The target is a bacterial homolog of stage 0 sporulation protein A, possibly a single domain of it. Its binding site spans two helices, the strand between them and the neighbouring loops.

Target sequence: MTKGHILIVDDDKNMLKMLRMFLVDDYNVTIVDSGKLALEAVIKKTPDLILLDYMMPLFDGPHVLEIIRKREESKNVPVLFLTSVTDREKILECLSLNPQGYLVKPISREELLQRVDEVLNPLKKIL

Starting minibinder, 65 residues: PPSEEELRRRQAEGRQEVDPQLPRDYEELKRRIREEGLSAEEALREMQRAAARNRERLARRVAAQ

This is the structural model for those sequences.
């Protein structure tokens, strides 16, 4: 059985290291620290799920997602936003992007694993 | 019926399309946030519930193919 592939995008390198550590036992994990590198990674290999920081300098999460969705090869990749931003205005903006979730930092290993599993393995509930 | 592994593979290979109901659910949630004054925490919980229902609906369609 091939492990699911998760791309993590966050400009905080310590956050990337921690999140990869949470997931690497169960998933294939690629980490990148910018929107530009996120796009390059998606083109190189389409992930099964993107964990995407909402606020990043120069090229933020919404812009990354917009471009990913213009590509036939990646337009349907599920996205979970993972961010410290909890402002209602940002949540309203996020809803227009139809993500599979909006997760708030800090997040525990258990909660992250649960949310990722729910997105990647939804058939568990009906089998 | 296909195995759980086969269904997961089909779903991953199909790149999990968003069910059209999700945008409608999210538009209603935006209305509730603006008009009913949902807190940020309540809004995030409702978003998670809507996304979970959407994923379940999509999974059922894939399983039925």
């Amino acid at each position: 059985m091939t492990k699911g592939h998760i791309l993590i995008v966050d400009d905080d390198k310590n956050m990337l290291k921690m999140l990869r550590m949470f997931l690497v036992d169960d998933y294939n994990v690629t980490i990148v620290d910018s929107g530009k590198l996120a796009l390059e990674a998606v083109i190189k290999k389409t992930p099964d799920l993107i964990l995407l920081d909402y606020m990043m300098p120069l090229f933020d999460g919404p812009h990354v997602l917009e471009i990913i969705r213009k590509r036939e090869e990646s337009k349907n990749v599920p996205v979970l936003f993972l961010t410290s931003v909890t402002d209602r205005e940002k949540i309203l903006e996020c809803l227009s992007l139809n993500p599979q979730g909006y997760l708030v930092k800090p997040i525990s290993r258990e909660e992250l694993l649960q949310r990722v599993d729910e997105v990647l393995n939804p058939l568990k509930k009906i089998l | 019926p296909p195995s759980e592994e086969e269904l997961r593979r089909r779903q991953a290979e199909g790149r999990q399309e968003v069910d059209p109901q999700l945008p409608r659910d999210y538009e209603e949630l935006k209305r509730r946030i603006r008009e009913e004054g949902l807190s940020a925490e309540e809004a995030l919980r409702e978003m998670q519930r809507a996304a979970a229902r959407n994923r379940e609906r999509l999974a059922r369609r894939v399983a039925a193919q």

At the outset, binder helix 2 lies against target L92, L95 and P99. Helix 3 runs from target I91 and Y102 past Q100 to P122, and helix 1 touches the target's C-terminal end. Every structure and binding outcome here comes from computation rather than experiment.

## Variant 1: K30→F

Here is the call for K30→F: predicted binding is sharply down. In helix 2, K30 rests against target L92 and L95 and hydrogen-bonds to target S96. With phenylalanine, the binder cannot be placed reliably. The position may need lysine's combination of a flexible stem and a polar tip. The starting design remains the running best.

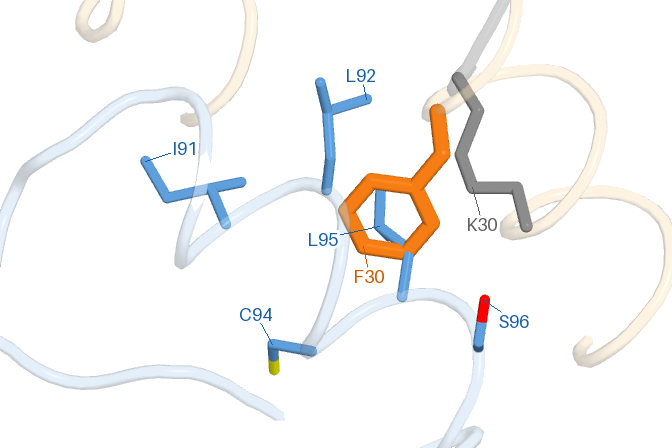
K30→F, overlaid on the earlier pose, with the old side chain gray, the new one orange and target L92, L95 and S96 blue. Only one of the repeated predictions is pictured each time, with dashes for its possible hydrogen bonds; only those that persist from model to model count as bonds in the text.

## Variant 2: E4→D, L22→F, R55→K

With E4→D, L22→F and R55→K, affinity is expected to fall steeply. Binder E4 has no stable contact and L22 only grazes the target, whereas R55 in helix 3 hydrogen-bonds to target Q100 and E118 and forms a salt bridge with the latter. No dependable pose emerges. Lysine keeps the charge but probably cannot reproduce arginine's hydrogen bonds, though the other mutations may contribute. None is kept.

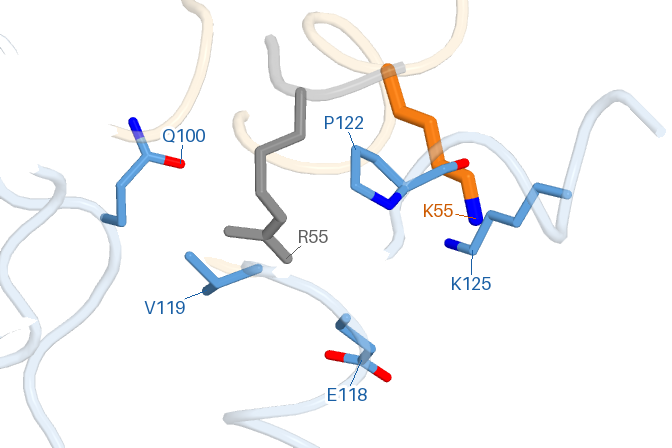
R55→K, overlaid on the earlier pose, beside target Q100, E118 and V119.

## Variant 3: E4→I, E17→D, L38→H

Here E4→I, E17→D and L38→H are examined, and modelled binding is greatly diminished. Binder E4 and E17 make little contact, while the backbone of loop residue L38 hydrogen-bonds to target R88. The variant's placement is uncertain. Histidine might disturb that loop, but its effect is not isolated. All three are dropped.

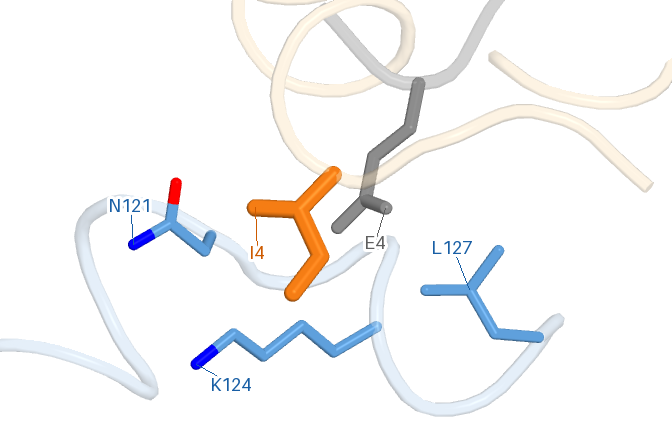
E4→I with target N121, K124 and L127.

## Variant 4: I33→V

By the model's reckoning, I33→V gives a weaker binder than the running best. This helix 2 residue keeps its backbone hydrogen bond to target R88 and its packing on target L92, and now also leans on R88. The contacts do not explain the decline. Isoleucine stays.

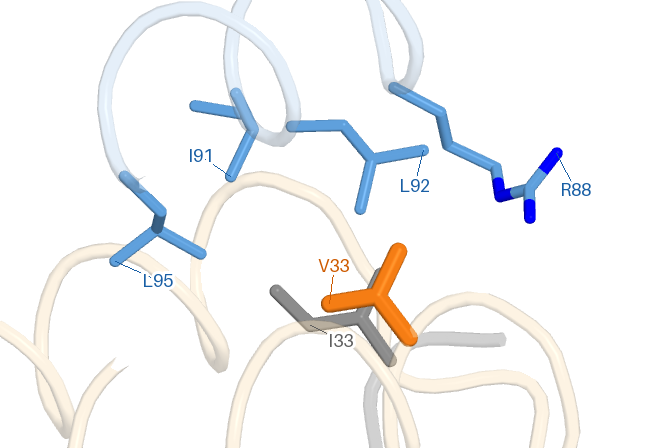
I33→V among target R88, I91, L92 and L95.

## Variant 5: M47→L

The M47→L variant is predicted to bind more strongly than the running best. From helix 3, methionine touches target C94, L95, G101 and Y102. Leucine keeps all but C94, and binder N54 gains a hydrogen bond to target Q100. A shorter, less flexible hydrophobic side chain may seat the helix better. L47 is carried forward.

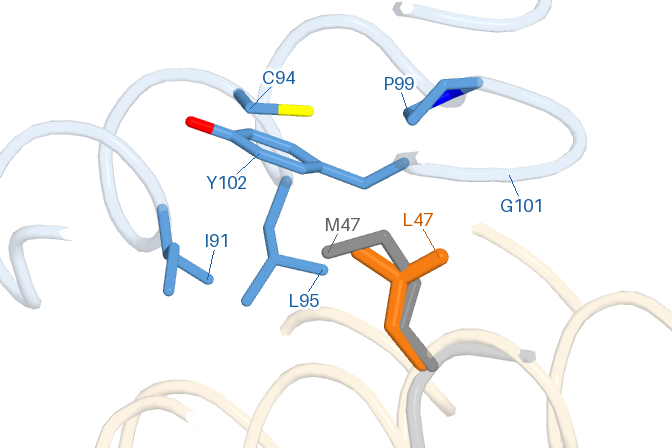
M47→L with target C94, L95, G101 and Y102.

## Variant 6: P23→A, A40→S, Q48→H

The mutant carrying P23→A, A40→S and Q48→H is expected to bind more avidly than the running best. In helix 3, S40 adds a hydroxyl and a hydrogen bond to the backbone of target T86. H48 exchanges glutamine's bond to target R115 for one to the backbone of target Y102, and rests on target G101. In helix 2, A23 largely gives up proline's contact with target N98.

Elsewhere, binder R8 and R15 gain bonds to the backbones of target T2 and V119, respectively. R15 loses its salt bridge to target D48, and binder L7 and R60 leave target L127 and I126. The new backbone bonds plausibly outweigh these losses, though no single mutation can take the credit. All three are carried forward.

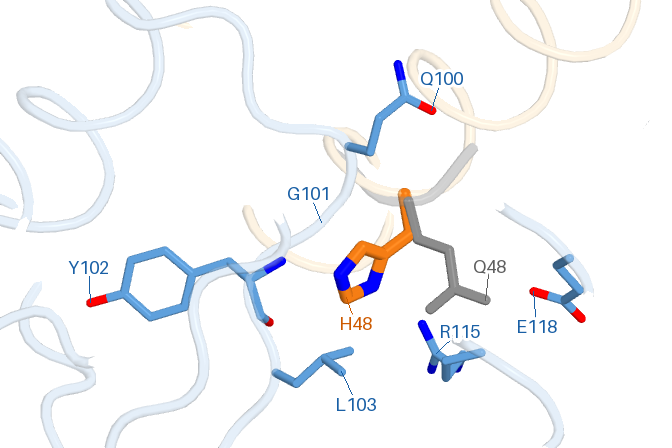
Q48→H with target G101, Y102 and R115.

## Variant 7: Y26→L

For Y26→L, the computed call is that binding is far down. Y26 in helix 2 lies against target L95, N98 and P99 and hydrogen-bonds to the P99 backbone. Leucine has neither the ring nor the hydroxyl, which may be why no convincing complex forms. Tyrosine stays.

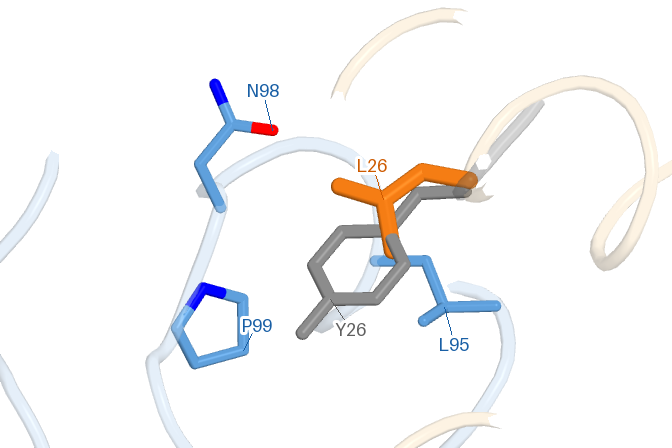
Y26→L, overlaid on the earlier pose, near target L95, N98 and P99.

## Variant 8: R8→M, R15→E, A63→T

In the event of R8→M, R15→E and A63→T, affinity is predicted to decrease. In helix 1, R8 engages target T2, K3 and G4, and R15 engages target N76, P78 and V119. Neither replacement holds a contact, and binder Q11 lets go of target L120 and P122. T63 in helix 3 does settle against target I126, but apparently cannot offset the loosening of helix 1. The set is dropped.

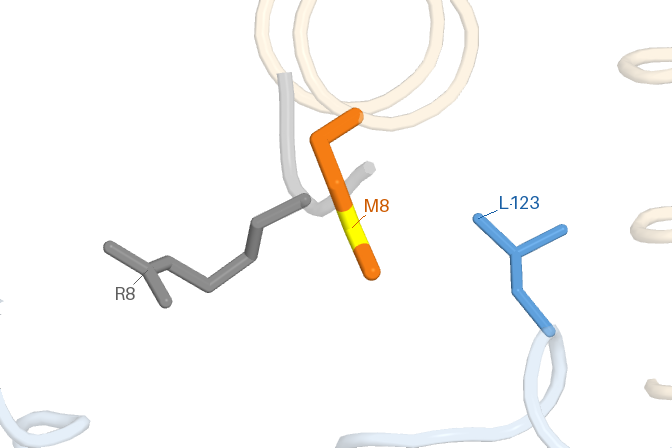
R8→M, with the old binder overlaid on the new pose, and target L123.

## Variant 9: L58→D

When L58→D is examined, computed binding is severely diminished. L58 in helix 3 only brushes target P122, yet the variant has no trustworthy pose. Direct contacts do not account for this. Aspartate, charged and poor at forming helices, may destabilize the binder itself. Leucine stays.

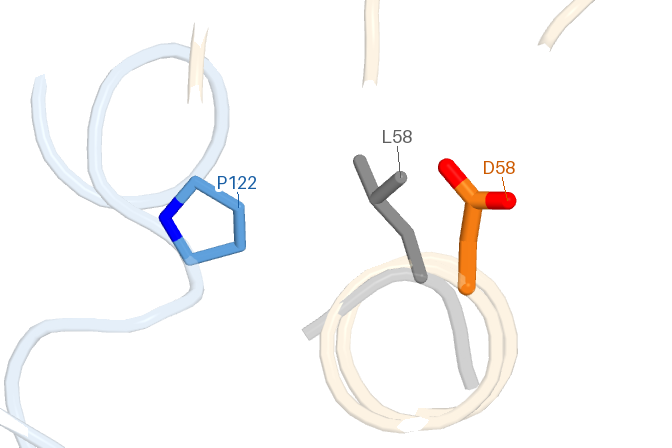
L58→D beside target P122.

## Variant 10: A59→L

The model rates A59→L a weaker binder than the running best. A59 in helix 3 sits against target P122, L123 and I126. Leucine keeps these and reaches target K125, but binder Q11 loses its bond to the backbone of target L120. The extra bulk may push the surfaces out of register. Alanine stays.

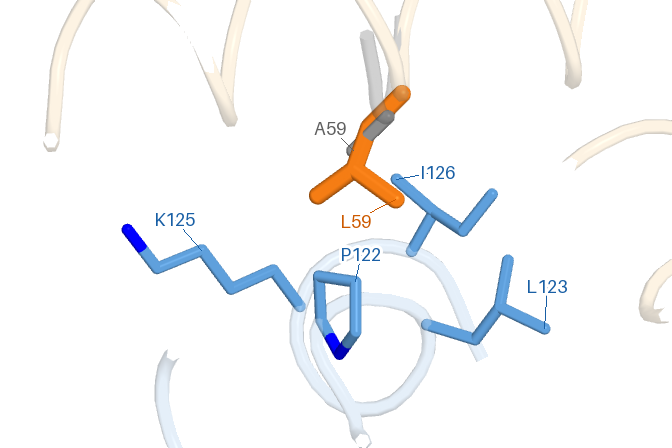
A59→L with target P122, L123, K125 and I126.

## Variant 11: Y26→M

The Y26→M variant is computed to bind far less strongly than the running best. Methionine still touches target L95 but loses target N98 and P99, including the backbone hydrogen bond. A new contact between binder H48 and target R115 does not compensate. Together with the leucine result, this suggests that hydrophobicity alone is insufficient here, and Y26 is retained.

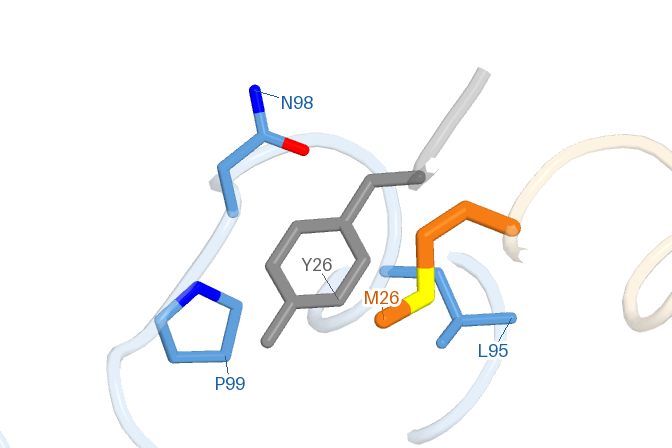
Y26→M with target L95, N98 and P99.

## Variant 12: L7→K

The L7→K mutant is expected to bind about as well as the running best. L7 in helix 1 touches target L123, while lysine finds no lasting partner. Binder R8, Q11 and R15 lose contacts with target T2, P122 and V119, respectively, and binder R60 regains target I126. This edge seems to tolerate some rearrangement. The mutation is not adopted.

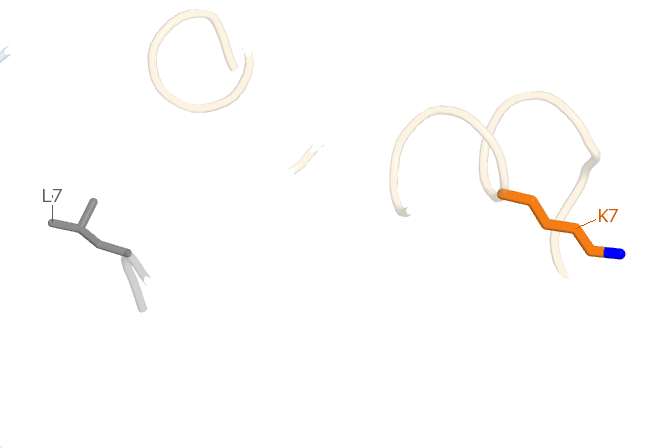
L7→K, with the old binder overlaid on the new pose and no target residue close enough to draw.

## Variant 13: Q16→D

Here is the call for Q16→D: predicted binding is essentially flat. Q16 in helix 1 skims target N76, and aspartate forms a hydrogen bond to it. A peripheral bond may gain little over the bonds to water that it replaces. The running best is unchanged.

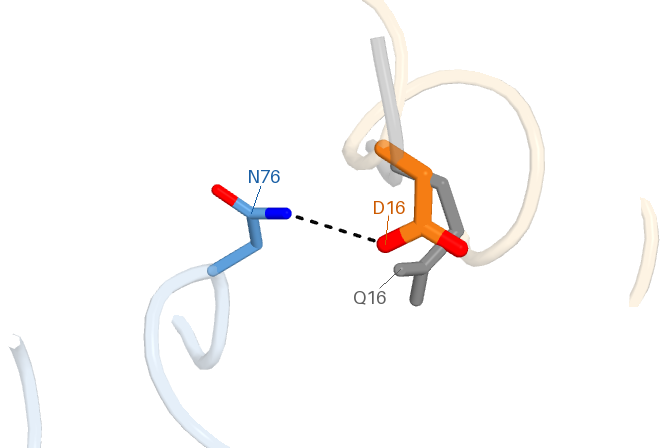
Q16→D beside target N76.

## Variant 14: L47→S, R55→Y, E56→W

With L47→S, R55→Y and E56→W, all in helix 3, predicted affinity drops heavily. The binder has no clear placement. Serine removes the hydrophobic bulk facing target L95, G101 and Y102, and tyrosine cannot form R55's salt bridge with target E118. Either loss could be responsible, and tryptophan may also matter, although E56 holds no target contact. None is kept.

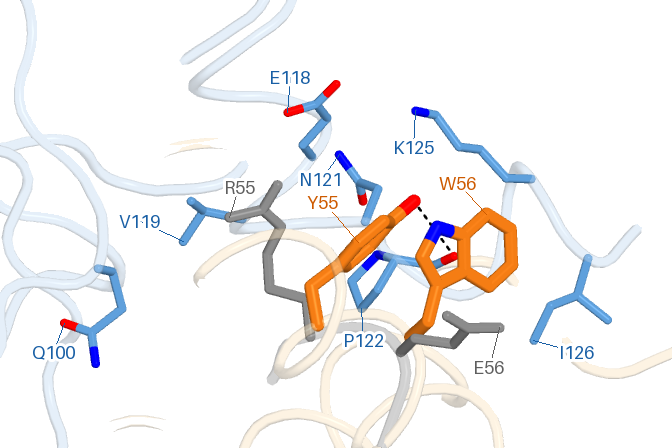
R55→Y and E56→W with target Q100, E118, V119 and P122.

## Variant 15: E4→D, L7→W, L44→N

Here E4→D, L7→W and L44→N are examined, and modelled binding is much diminished. In the running best, E4 forms a salt bridge with target K124, L7 touches target L123, and L44 in helix 3 covers target I91 and Y102. The variant yields no reliable pose. Polar asparagine on that hydrophobic patch is a plausible cause, but it cannot be separated from the other mutations. All are dropped.

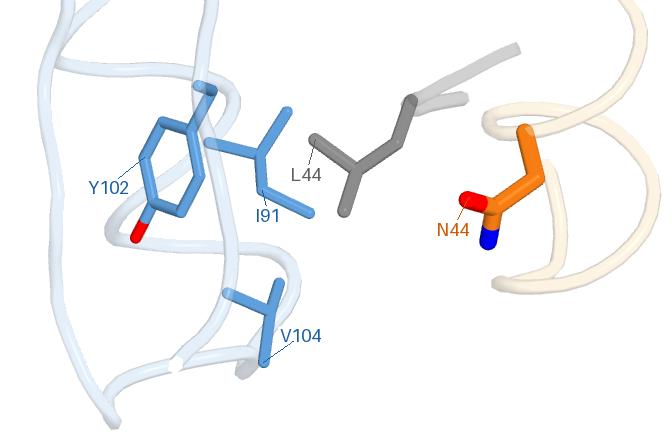
L44→N, overlaid on the earlier pose, near target I91, Y102 and V104.

## Variant 16: L47→N, R60→L, V62→Y

By the model's reckoning, L47→N, R60→L and V62→Y make a far weaker binder than the running best. Its position on the target is unresolved. Late in helix 3, R60 had grazed target I126 and V62 had rested on target L123. As with serine, a polar residue 47 facing target L95 is suspect, though neither substitution is tested alone. The running best stands.

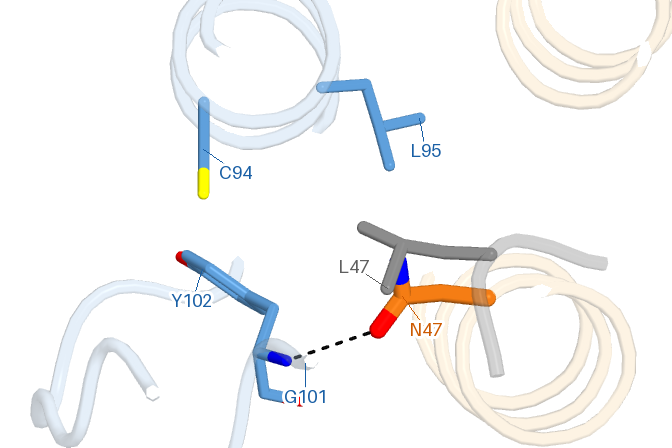
L47→N with target C94, L95, G101 and Y102.

## Variant 17: Q16→K

The Q16→K variant is predicted to bind more strongly than the running best. Lysine, like glutamine, only skims target N76, so the contacts leave the gain unexplained. Longer-range electrostatics or helix stability might contribute. K16 is carried forward.

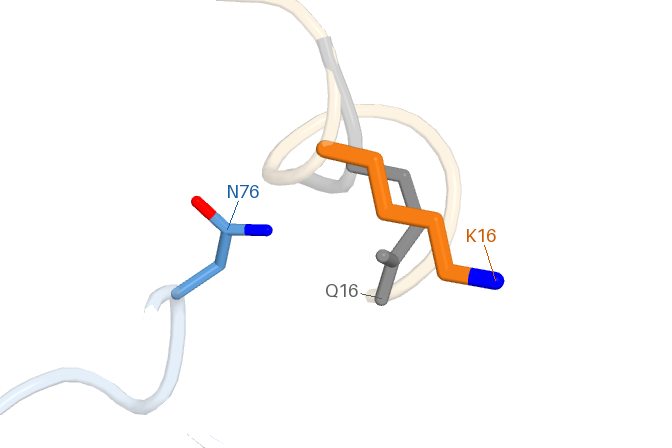
Q16→K beside target N76.

## Variant 18: L44→M

The L44→M mutant is expected to bind far less avidly than the running best. Methionine leaves target I91 and Y102 for target T86 and V104. Binder H48 picks up packing on target Y102, but binder Q11 and K30 lose theirs on target N121 and S96. Leucine's branched shape appears to matter as well as its hydrophobicity, and L44 stays.

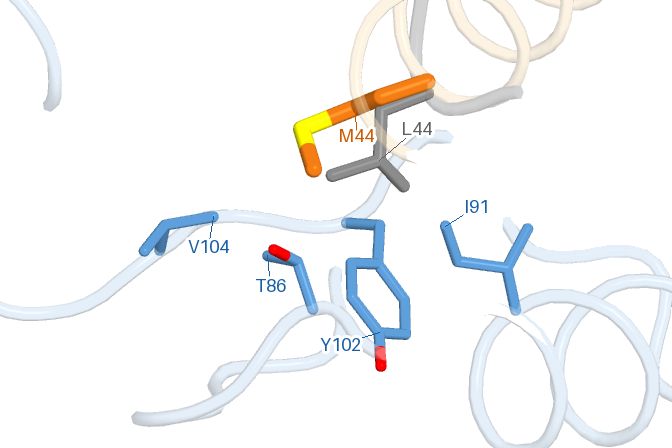
L44→M with target T86, I91, Y102 and V104.

## Variant 19: K16→L, I33→Q, L38→D

For K16→L, I33→Q and L38→D, the computed call is that binding is steeply down. Binder K16 makes little contact, but I33 and L38 both hold target R88 through their backbones, and I33 also rests on target R88 and L92. No credible pose remains. Polar replacements may unsettle the end of helix 2 and its loop, and losing K16 may add to the cost. None is kept.

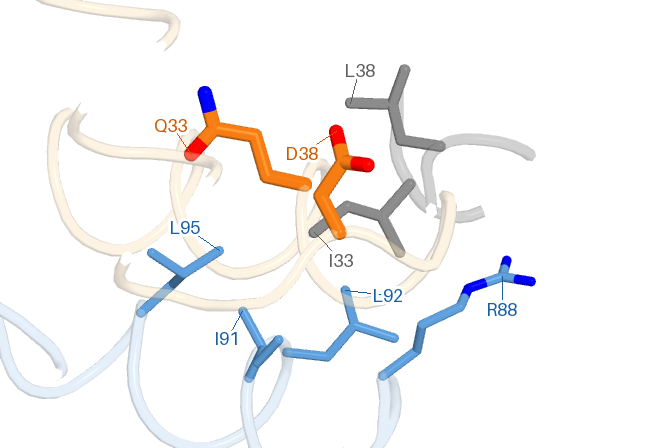
I33→Q and L38→D, overlaid on the earlier pose, near target R88, I91 and L92.

## The overall best design

Variant 17 is the overall best, carrying Q16→K, P23→A, A40→S, M47→L and Q48→H. It is predicted to bind far better than the start, and its interface is modelled with confidence.

Final sequence: PPSEEELRRRQAEGRKEVDPQLARDYEELKRRIREEGLSSEEALRELHRAAARNRERLARRVAAQ

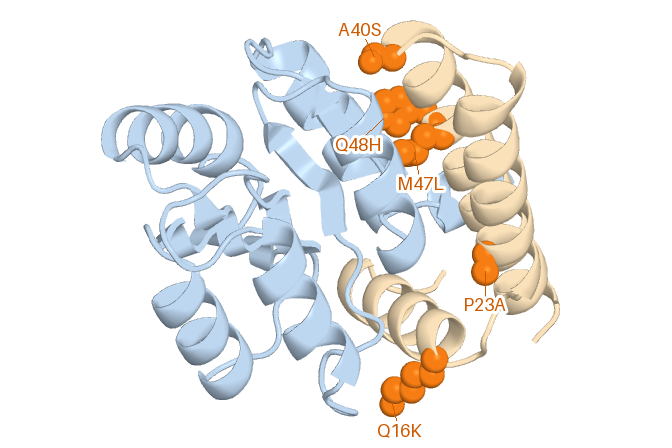
The final complex, with the target pale blue, the binder pale orange and the side chains that differ from the start as orange spheres.

## What this target wants

The predictions favor closely fitted hydrophobic side chains over target I91, L92, L95 and Y102. On the binder, that means leucine rather than methionine at 44 and 47, and isoleucine rather than valine at 33. Variants with polar residues at these positions fare very poorly, though all carry other mutations too.

Around that patch, they favor side chains that both pack and hydrogen-bond, often to the target's backbone. Binder Y26 at target P99 and binder K30 at target S96 have support from single mutations. Evidence from combined mutations supports R55 at target Q100 and E118, S40 at target T86, H48 at target Y102, and the helix 1 arginines R8 and R15.

At the binder's margins, the predictions prefer a small alanine at 59, leucine over aspartate at 58 and, for unclear reasons, lysine at 16. They argue against replacing Y26 or K30 with purely hydrophobic residues, and against assuming that an added contact will help: neither D16's hydrogen bond nor L59's extra packing improves predicted binding.